Scientist: How does an antibody grip a surface made mostly of loops, where exposed backbone and polar side chains must trade water for new partners? That is the problem at this site on large ribosomal subunit protein uL14.

The target sequence is: MSKRGRGGASGAKFRISLGLPVGAVMNCADNTGAKNLFVIAVSGIKGRLNRLPSAGVGDMFVASVKKGKPELRKKVLQAVVVRQRKQYRRIDGSSIYFEDNAGVIVNNKGEMKGSAITGPVTKECADLWPRIASNAGSIA

The starting antibody Fv is: VH: QVQLVQSGAEVKKPGASVKVSCKASGYTFTDFRIHWVRQAPGQGLEWMGFIQPGDGVTKYNEKFKGKATMTSDTSASTAYMELSSLRSDDTAVYYCARILQMSKAMAYWGQGTTVTVSS VL: DIVMTQSPSTLSASVGDRVTITCKASQSVSSYLAWYQQKPGKAPKLLISDATTLQSGVPSRFSGSGSGTEFTLTISSLQPDDFATYFCQQEYTRPWTFGQGTKLEIK

The predicted pose of the binder on its target:
Amino acid sequence: MSKRGRGGASGAKFRISLGLPVGAVMNCADNTGAKNLFVIAVSGIKGRLNRLPSAGVGDMFVASVKKGKPELRKKVLQAVVVRQRKQYRRIDGSSIYFEDNAGVIVNNKGEMKGSAITGPVTKECADLWPRIASNAGSIA
Amino acid sequence: QVQLVQSGAEVKKPGASVKVSCKASGYTFTDFRIHWVRQAPGQGLEWMGFIQPGDGVTKYNEKFKGKATMTSDTSASTAYMELSSLRSDDTAVYYCARILQMSKAMAYWGQGTTVTVSS
Amino acid sequence: DIVMTQSPSTLSASVGDRVTITCKASQSVSSYLAWYQQKPGKAPKLLISDATTLQSGVPSRFSGSGSGTEFTLTISSLQPDDFATYFCQQEYTRPWTFGQGTKLEIK
Repeated sequence: MSKRGRGGASGAKFRISLGLPVGAVMNCADNTGAKNLFVIAVSGIKGRLNRLPSAGVGDMFVASVKKGKPELRKKVLQAVVVRQRKQYRRIDGSSIYFEDNAGVIVNNKGEMKGSAITGPVTKECADLWPRIASNAGSIA
Repeated sequence: QVQLVQSGAEVKKPGASVKVSCKASGYTFTDFRIHWVRQAPGQGLEWMGFIQPGDGVTKYNEKFKGKATMTSDTSASTAYMELSSLRSDDTAVYYCARILQMSKAMAYWGQGTTVTVSS
Repeated sequence: DIVMTQSPSTLSASVGDRVTITCKASQSVSSYLAWYQQKPGKAPKLLISDATTLQSGVPSRFSGSGSGTEFTLTISSLQPDDFATYFCQQEYTRPWTFGQGTKLEIK
């Protein structure tokens, strides 16, 4: 019996260290006018007692905007993490970390609201989210 | 208001190079990619590639790799495209264009730069 | 590369006619399709983004429809200003490709 972990993603995700708990703030890497993204909830995660969910690269989360255009600050949005500072191990055995934590705003199908992404998109995120990959300038 | 103003027409001999400029105004230059589109005389449109001025990332249509080099100068809000080793079939109008914020459709176009390559 | 094929290549019509131009993609491009108008000596002008979204300043007689592999541009009542060449473009996957164009002529 096969399981699909989350809507919008194109396959199973390799387990990595998660750098962005509920309550974290990250940069918004798209060109929507949002400056940052606040993690309200992590999509598709069933919580355990006394545990807060966290997000890492390639995870979809429920977000709000704390800085940016006023029309965006009034909304609860969906977003995907494209970069994280917290080091994680890749499937090839190498380890990587990024200069910042960053996400992009998406709809429930994983289609971006913006038309461009600033900075690299992680390979893990690009592999899971084809529409984000198509908007990426670089994939690392 | 968004405006893209391109450099003037160029006449070149085969083997030369040309550098077309595209000066942007009316928006934050580093927030949007600048695309280059070619149109040969009497022909349709071909996407050549883009530059992302914020981080300097470029993507080229494979057809134009080695022919075109796209750069930008963020202090001048200007994108450039250099065509090398010009041939007569490089004769075309070259446009720069900027996409919409919420779509990859090209909403804002320069006036075009005609490059003519003749012996 | 995704090939975009427009039909017809040339269309003759009179002022007031309803005109339809078709664009077919060699594989699905979802709704990532734009329509442009181009007059001789001028840059293309964006008419429609995302298959159906009419751009600001474009007359409401223009409309777009379709998804997947087949798209249409419709002009409900042709005006003299509408005689031009029309291009579709997919923005689904790089390289972004244009249709060969449809020339809309008087008569």

H: and L: mark the binder's heavy and light chains, each numbered sequentially, and target residues have no prefix.

Colleague: Every structure and binding outcome here comes from prediction, not measurement.

Scientist: The starting design is our first reference. H:R33 rests against A116 and hydrogen-bonds to the N135 backbone, while the H:L100 backbone bonds to S115. What happens to binding with H:R33G and H:L100I?

Colleague: Binding probably deteriorates. No reliable pose emerges. Losing the arginine's contacts is a plausible cause, but the two substitutions cannot be separated.

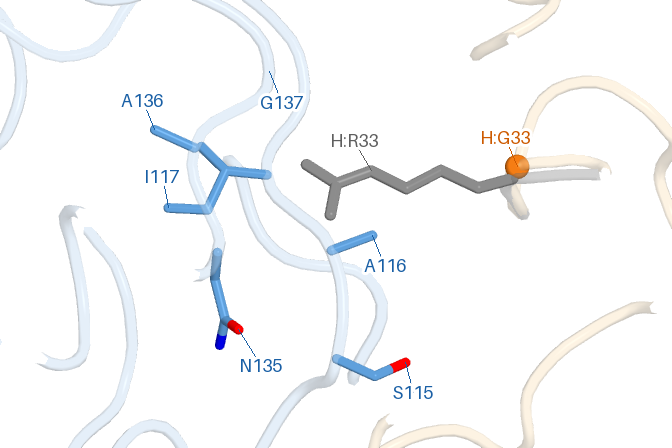
H:R33G is laid onto the reference pose near S115, A116 and N135, with the old side chain gray, the new residue orange and the target blue. In every panel, a dashed line is a polar contact in that particular model; a bond that most other predictions lack is treated as absent in the text.

Scientist: H:V57, in CDR-H2, lies against G137. Evaluate the effect of H:V57S on affinity.

Colleague: Predicted affinity decreases, and the pose is uncertain. Valine can cover the backbone that glycine leaves exposed, which a small, polar serine probably does poorly.

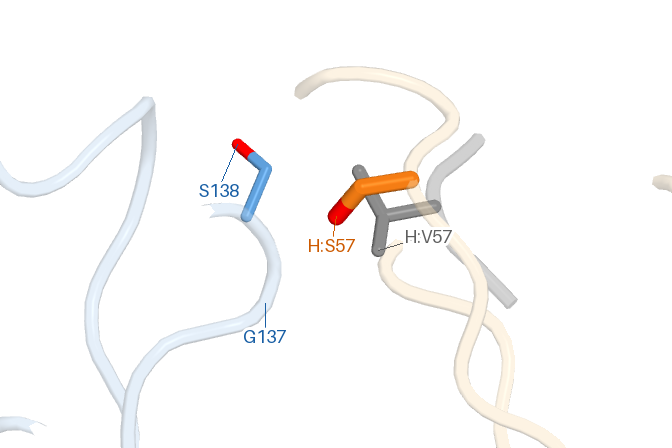
H:V57S is shown beside G137 and S138.

Scientist: H:Q52 hydrogen-bonds to the I117 backbone. Would dropping H:Q52N from the panel mean missing a better binder?

Colleague: No, binding is expected to decline. The variant has no dependable pose. Asparagine keeps the amide but is one carbon shorter, so it may not reach.

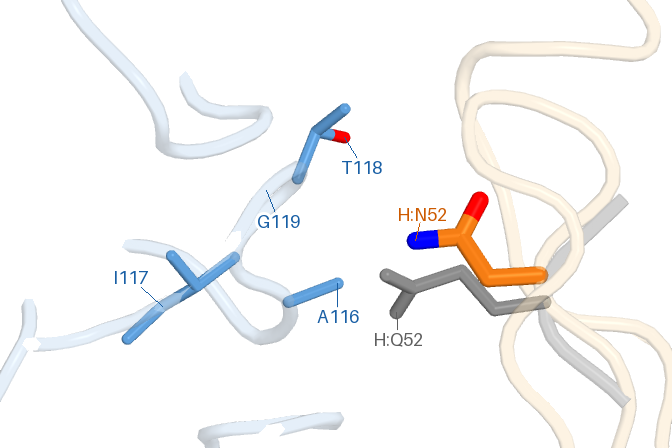
H:Q52N is shown with A116, I117, T118 and G119.

Scientist: In CDR-H3, H:Q101 nestles against N31 and T32 and bonds to their backbones, while its own backbone pairs with S115. L:R94 bonds to the S134 backbone. Is H:Q101E with L:R94K predicted to be the better binder?

Colleague: No, it is predicted worse, with its placement unresolved. Glutamate lacks the amide's hydrogen-bond donor and lysine has less reach than arginine, so either could be responsible.

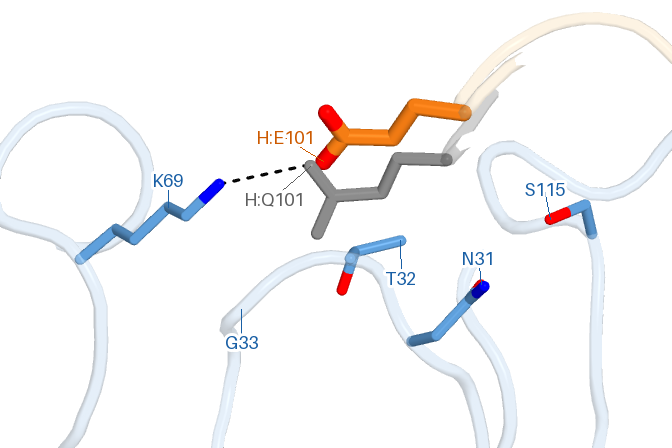
H:Q101E is shown among N31, T32, K69 and S115.

Scientist: What happens when H:Q101D alone replaces that glutamine at N31, T32 and S115?

Colleague: Binding probably weakens, and no clear pose forms. Aspartate is shorter, charged and unable to donate to backbone carbonyls, which suggests that the long neutral amide matters.

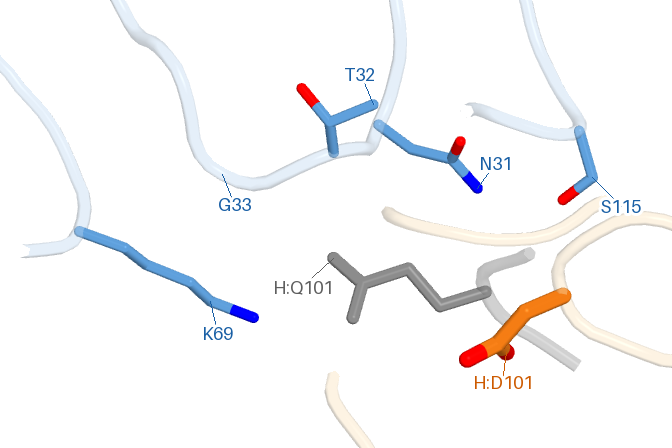
H:Q101D is shown among N31, T32, K69 and S115.

Scientist: H:M102 leans on T32 and K113, and H:L100 holds S115 through its backbone. Evaluate H:L100S together with H:M102Y.

Colleague: Computed affinity decreases, without a trustworthy pose. Serine might loosen CDR-H3, or the tyrosine hydroxyl might fit badly, but neither substitution is isolated.

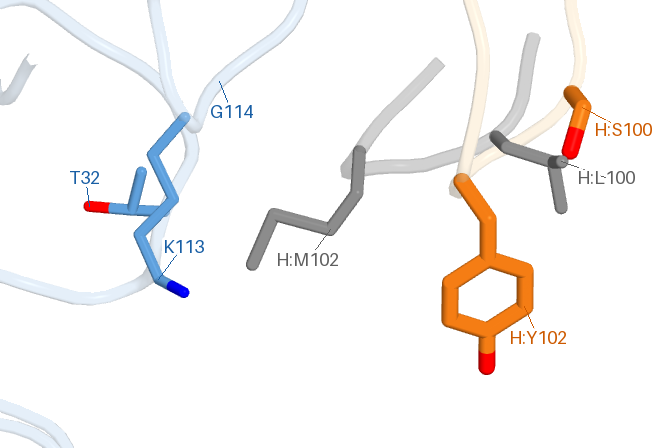
H:M102Y and H:L100S are shown with T32, K113 and G114.

Scientist: L:W96, in CDR-L3, has no lasting contact with the target. Would I miss a better binder by skipping L:W96Y?

Colleague: Yes, it is predicted to bind far better and becomes the reference. The tyrosine only grazes S134, while the H:D31 backbone gains a hydrogen bond to N31. Direct contact hardly explains so large a gain, though a smaller ring may let the loops settle differently.

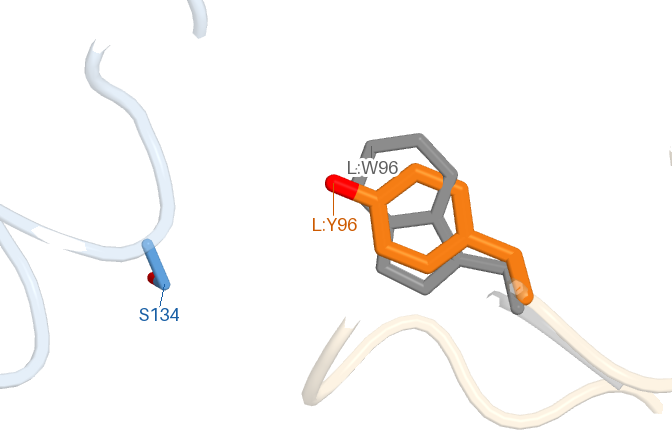
L:W96Y is shown near S134.

Scientist: L:T93, in the same loop, also lacks a steady partner on the target. Is L:T93D predicted to bind better?

Colleague: Yes, it is predicted better and joins the reference. The aspartate forms a salt bridge with R131 and a hydrogen bond to S134. H:R33 gains a bond to N135, and the L:Y92 backbone one to S134, while H:K104 loses its bond to N135 and L:Y32 its packing against R131. Pairing the helix's positive charge probably outweighs those losses.

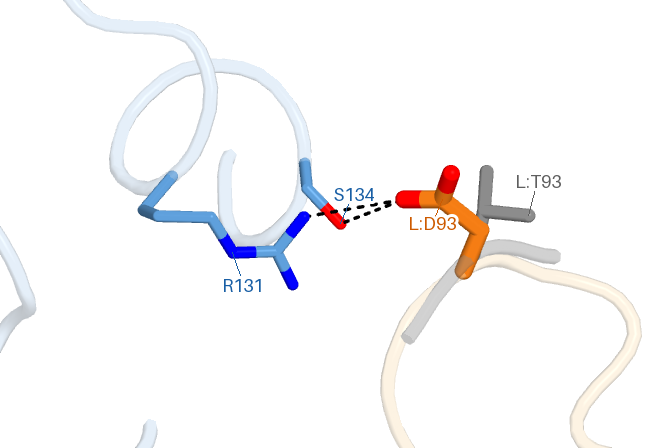
L:T93D is shown with R131 and S134.

Scientist: H:R33 now bonds to both the side chain and backbone of N135 and still touches A116. What happens with H:R33K?

Colleague: Binding probably deteriorates sharply, and the pose is no longer secure. Lysine keeps the charge, so the position seems to need arginine's flat, branched set of donors, which glycine also lacks.

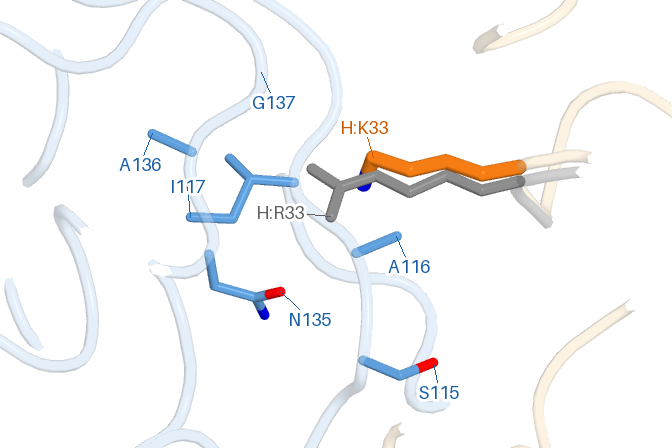
H:R33K is laid onto the reference pose near S115, A116 and N135.

Scientist: L:D93 engages R131 and S134. Evaluate the effect of L:D93L.

Colleague: Predicted affinity falls steeply, and contacts cannot be assigned with confidence. Leucine's side chain can make neither the salt bridge nor the hydrogen bond, and probably puts nonpolar bulk in a polar spot.

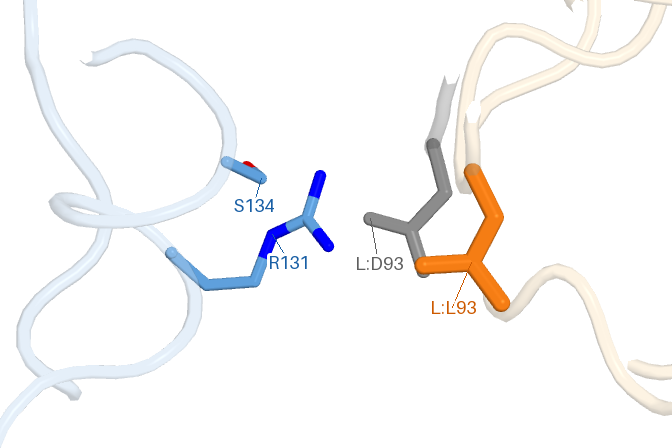
L:D93L is shown with R131 and S134.

Scientist: H:D55, in CDR-H2, hydrogen-bonds to the G119 backbone. Would leaving out H:D55G cost me a better binder?

Colleague: No, modelled binding is far worse, with no settled pose. Glycine removes the bonding side chain and may also make the loop too flexible.

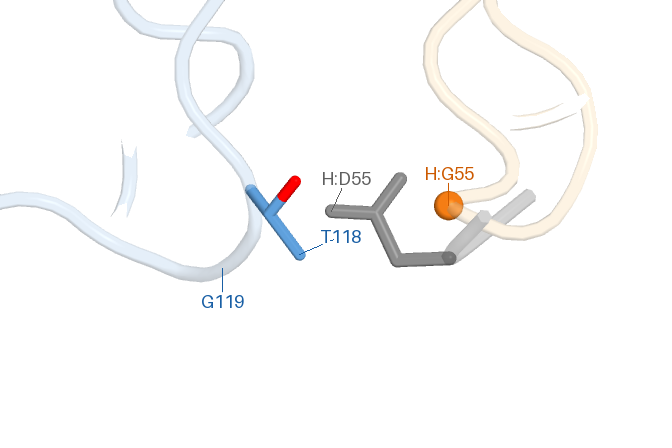
H:D55G is shown beside T118 and G119.

Scientist: H:K59 lies against G137 and bonds to its backbone. H:Q101 now bonds to K69 as well as N31, T32 and S115. Is H:K59Q with H:Q101T predicted to be better?

Colleague: No, it is predicted far worse. H:Q59 keeps the bond to G137 but not the packing, and H:T101 keeps only its backbone bonds to S115. H:R33 loses its bond to the N135 side chain, and L:Y92 and L:D93 lose theirs to S134, although H:K104 regains N135. Threonine is probably too short to replace glutamine, but either substitution may contribute.

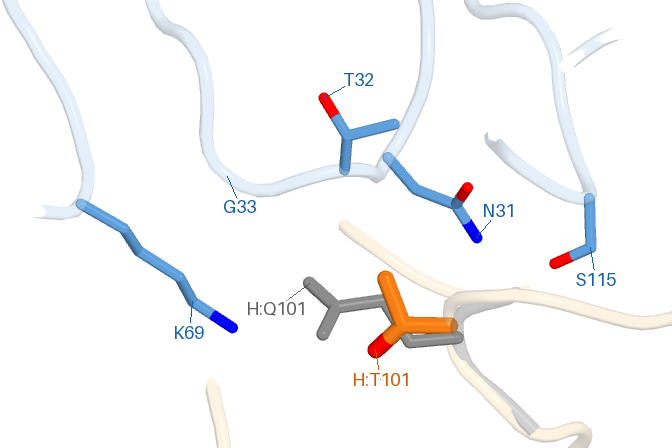
H:Q101T is shown among N31, T32, K69 and S115.

Scientist: H:M102 still rests on T32 and K113, and L:E91 has no persistent target contact. What happens with H:M102F and L:E91Q?

Colleague: Binding probably improves, and both enter the reference. Phenylalanine covers the same residues, L:Q91 just brushes R131, and H:Q101 loses its bond to K69. The ring may pack better, or removing the light-chain charge may help, so neither gets sole credit. The tyrosine variant at H:102 also carries H:L100S, so it does not rule out a ring.

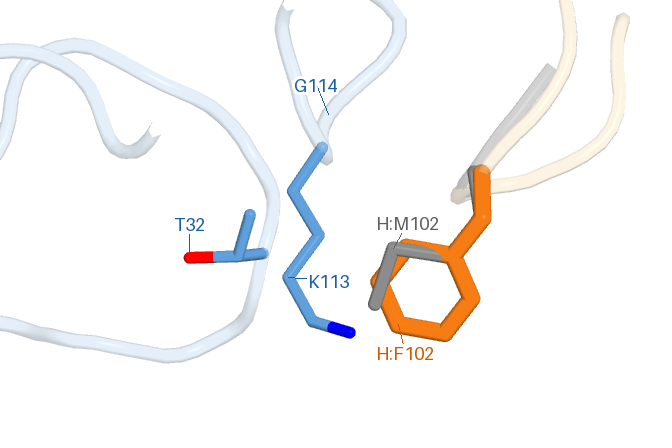
H:M102F is shown with T32, K113 and G114.

Scientist: H:I99, at the start of CDR-H3, sits against S115. Evaluate H:I99E.

Colleague: Predicted affinity increases, and this becomes the reference. Glutamate keeps the contact with S115, and H:R33 gains a bond to the S115 backbone. The carboxylate may help orient that arginine, though this is an inference.

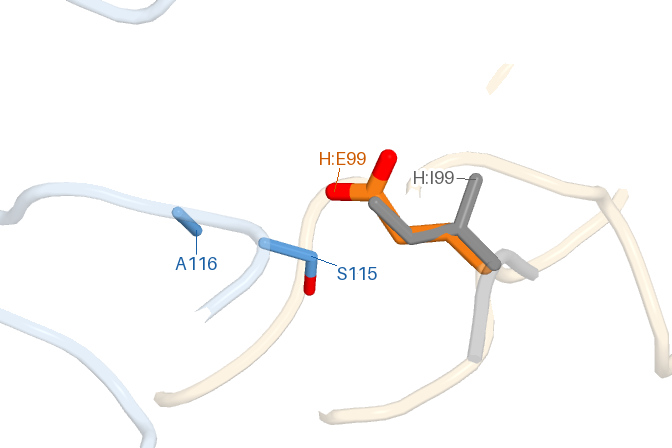
H:I99E is shown beside S115 and A116.

Scientist: H:F32, in CDR-H1, only skims N31 and S115. Would omitting H:F32H mean missing a better binder?

Colleague: No, binding is expected to decline greatly. Histidine grazes only N31. Bonds disappear between H:R33 and the N135 side chain, L:D93 and S134, and L:R94 and the A136 backbone. Such scattered losses suggest that phenylalanine supports the loop arrangement.

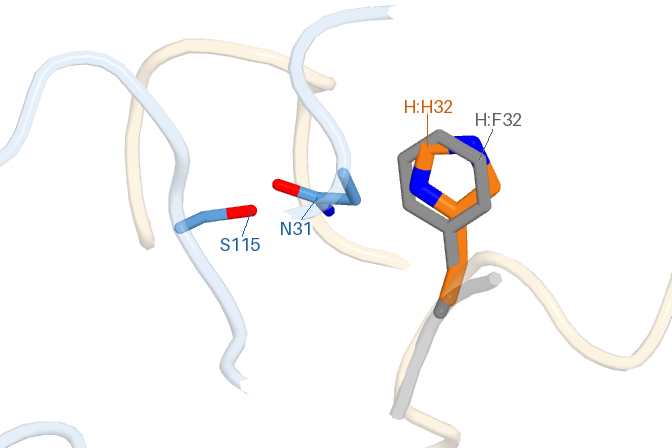
H:F32H is shown near N31 and S115.

Scientist: H:S103 makes only glancing contact with S115. Is H:S103L predicted to be the better binder?

Colleague: No, it is predicted far worse and gives no convincing pose. That faint contact does not explain the loss, but leucine may crowd CDR-H3.

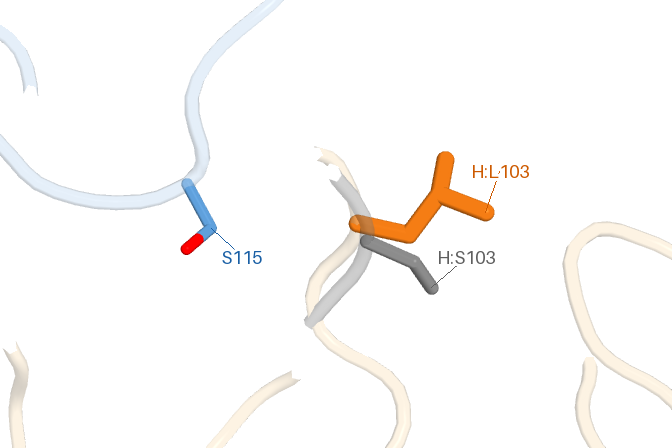
H:S103L is shown near S115.

Scientist: H:G54 lightly touches T118, while L:D93 pairs with R131 and S134. What happens with H:G54L and L:D93L together?

Colleague: Binding probably deteriorates severely, and the pose is undetermined. L:D93L alone already causes a large predicted loss, so this round says little about H:G54L.

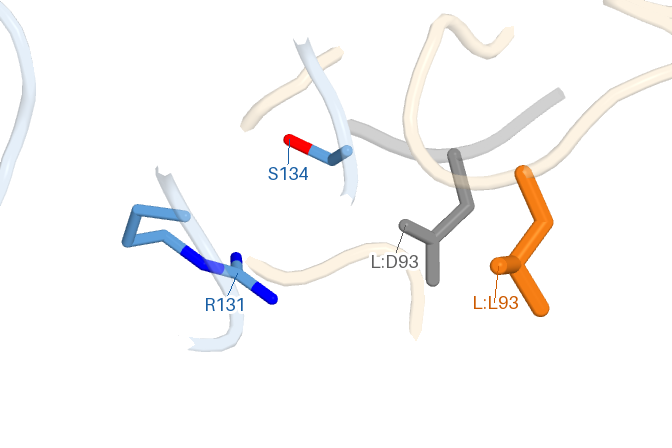
L:D93L is shown with R131 and S134.

Scientist: Which design ranks highest overall?

Colleague: The one carrying L:W96Y, L:T93D, H:M102F, L:E91Q and H:I99E. It is predicted to bind far better than the starting design, and its interface is modelled with confidence.

Its sequence is: VH: QVQLVQSGAEVKKPGASVKVSCKASGYTFTDFRIHWVRQAPGQGLEWMGFIQPGDGVTKYNEKFKGKATMTSDTSASTAYMELSSLRSDDTAVYYCARELQFSKAMAYWGQGTTVTVSS VL: DIVMTQSPSTLSASVGDRVTITCKASQSVSSYLAWYQQKPGKAPKLLISDATTLQSGVPSRFSGSGSGTEFTLTISSLQPDDFATYFCQQQYDRPYTFGQGTKLEIK

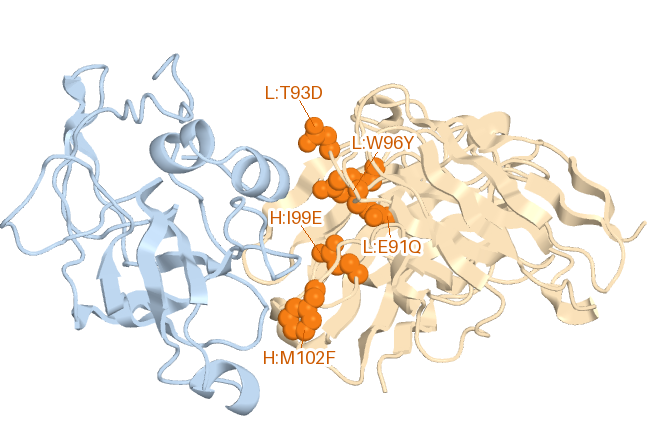
The whole final complex shows the target in pale blue and the binder in pale orange, with side chains that differ from the start as orange spheres.

Scientist: So what does this target want from a binder?

Colleague: The predictions favor polar side chains with the reach and geometry to bond to its exposed backbone. These are arginine at H:33 for S115 and N135, glutamine at H:52 for I117, aspartate at H:55 for G119, and glutamine at H:101 for N31 and T32. The CDR-H3 backbone holds S115, while H:K59 and L:R94 bond to the backbone between S134 and G137.

At the helix, they favor aspartate at L:93 facing R131 and S134. Nonpolar cover comes from valine at H:57 over G137 and phenylalanine at H:102 over T32 and K113, the latter supported only together with L:Q91. Positions that seem to act indirectly matter too, with tyrosine preferred at L:96, glutamate at H:99 and phenylalanine at H:32.

The predictions argue against shortening the side chains that reach the target's backbone, exchanging H:R33 for lysine, placing an acid at H:101, or putting leucine at L:93 or H:103.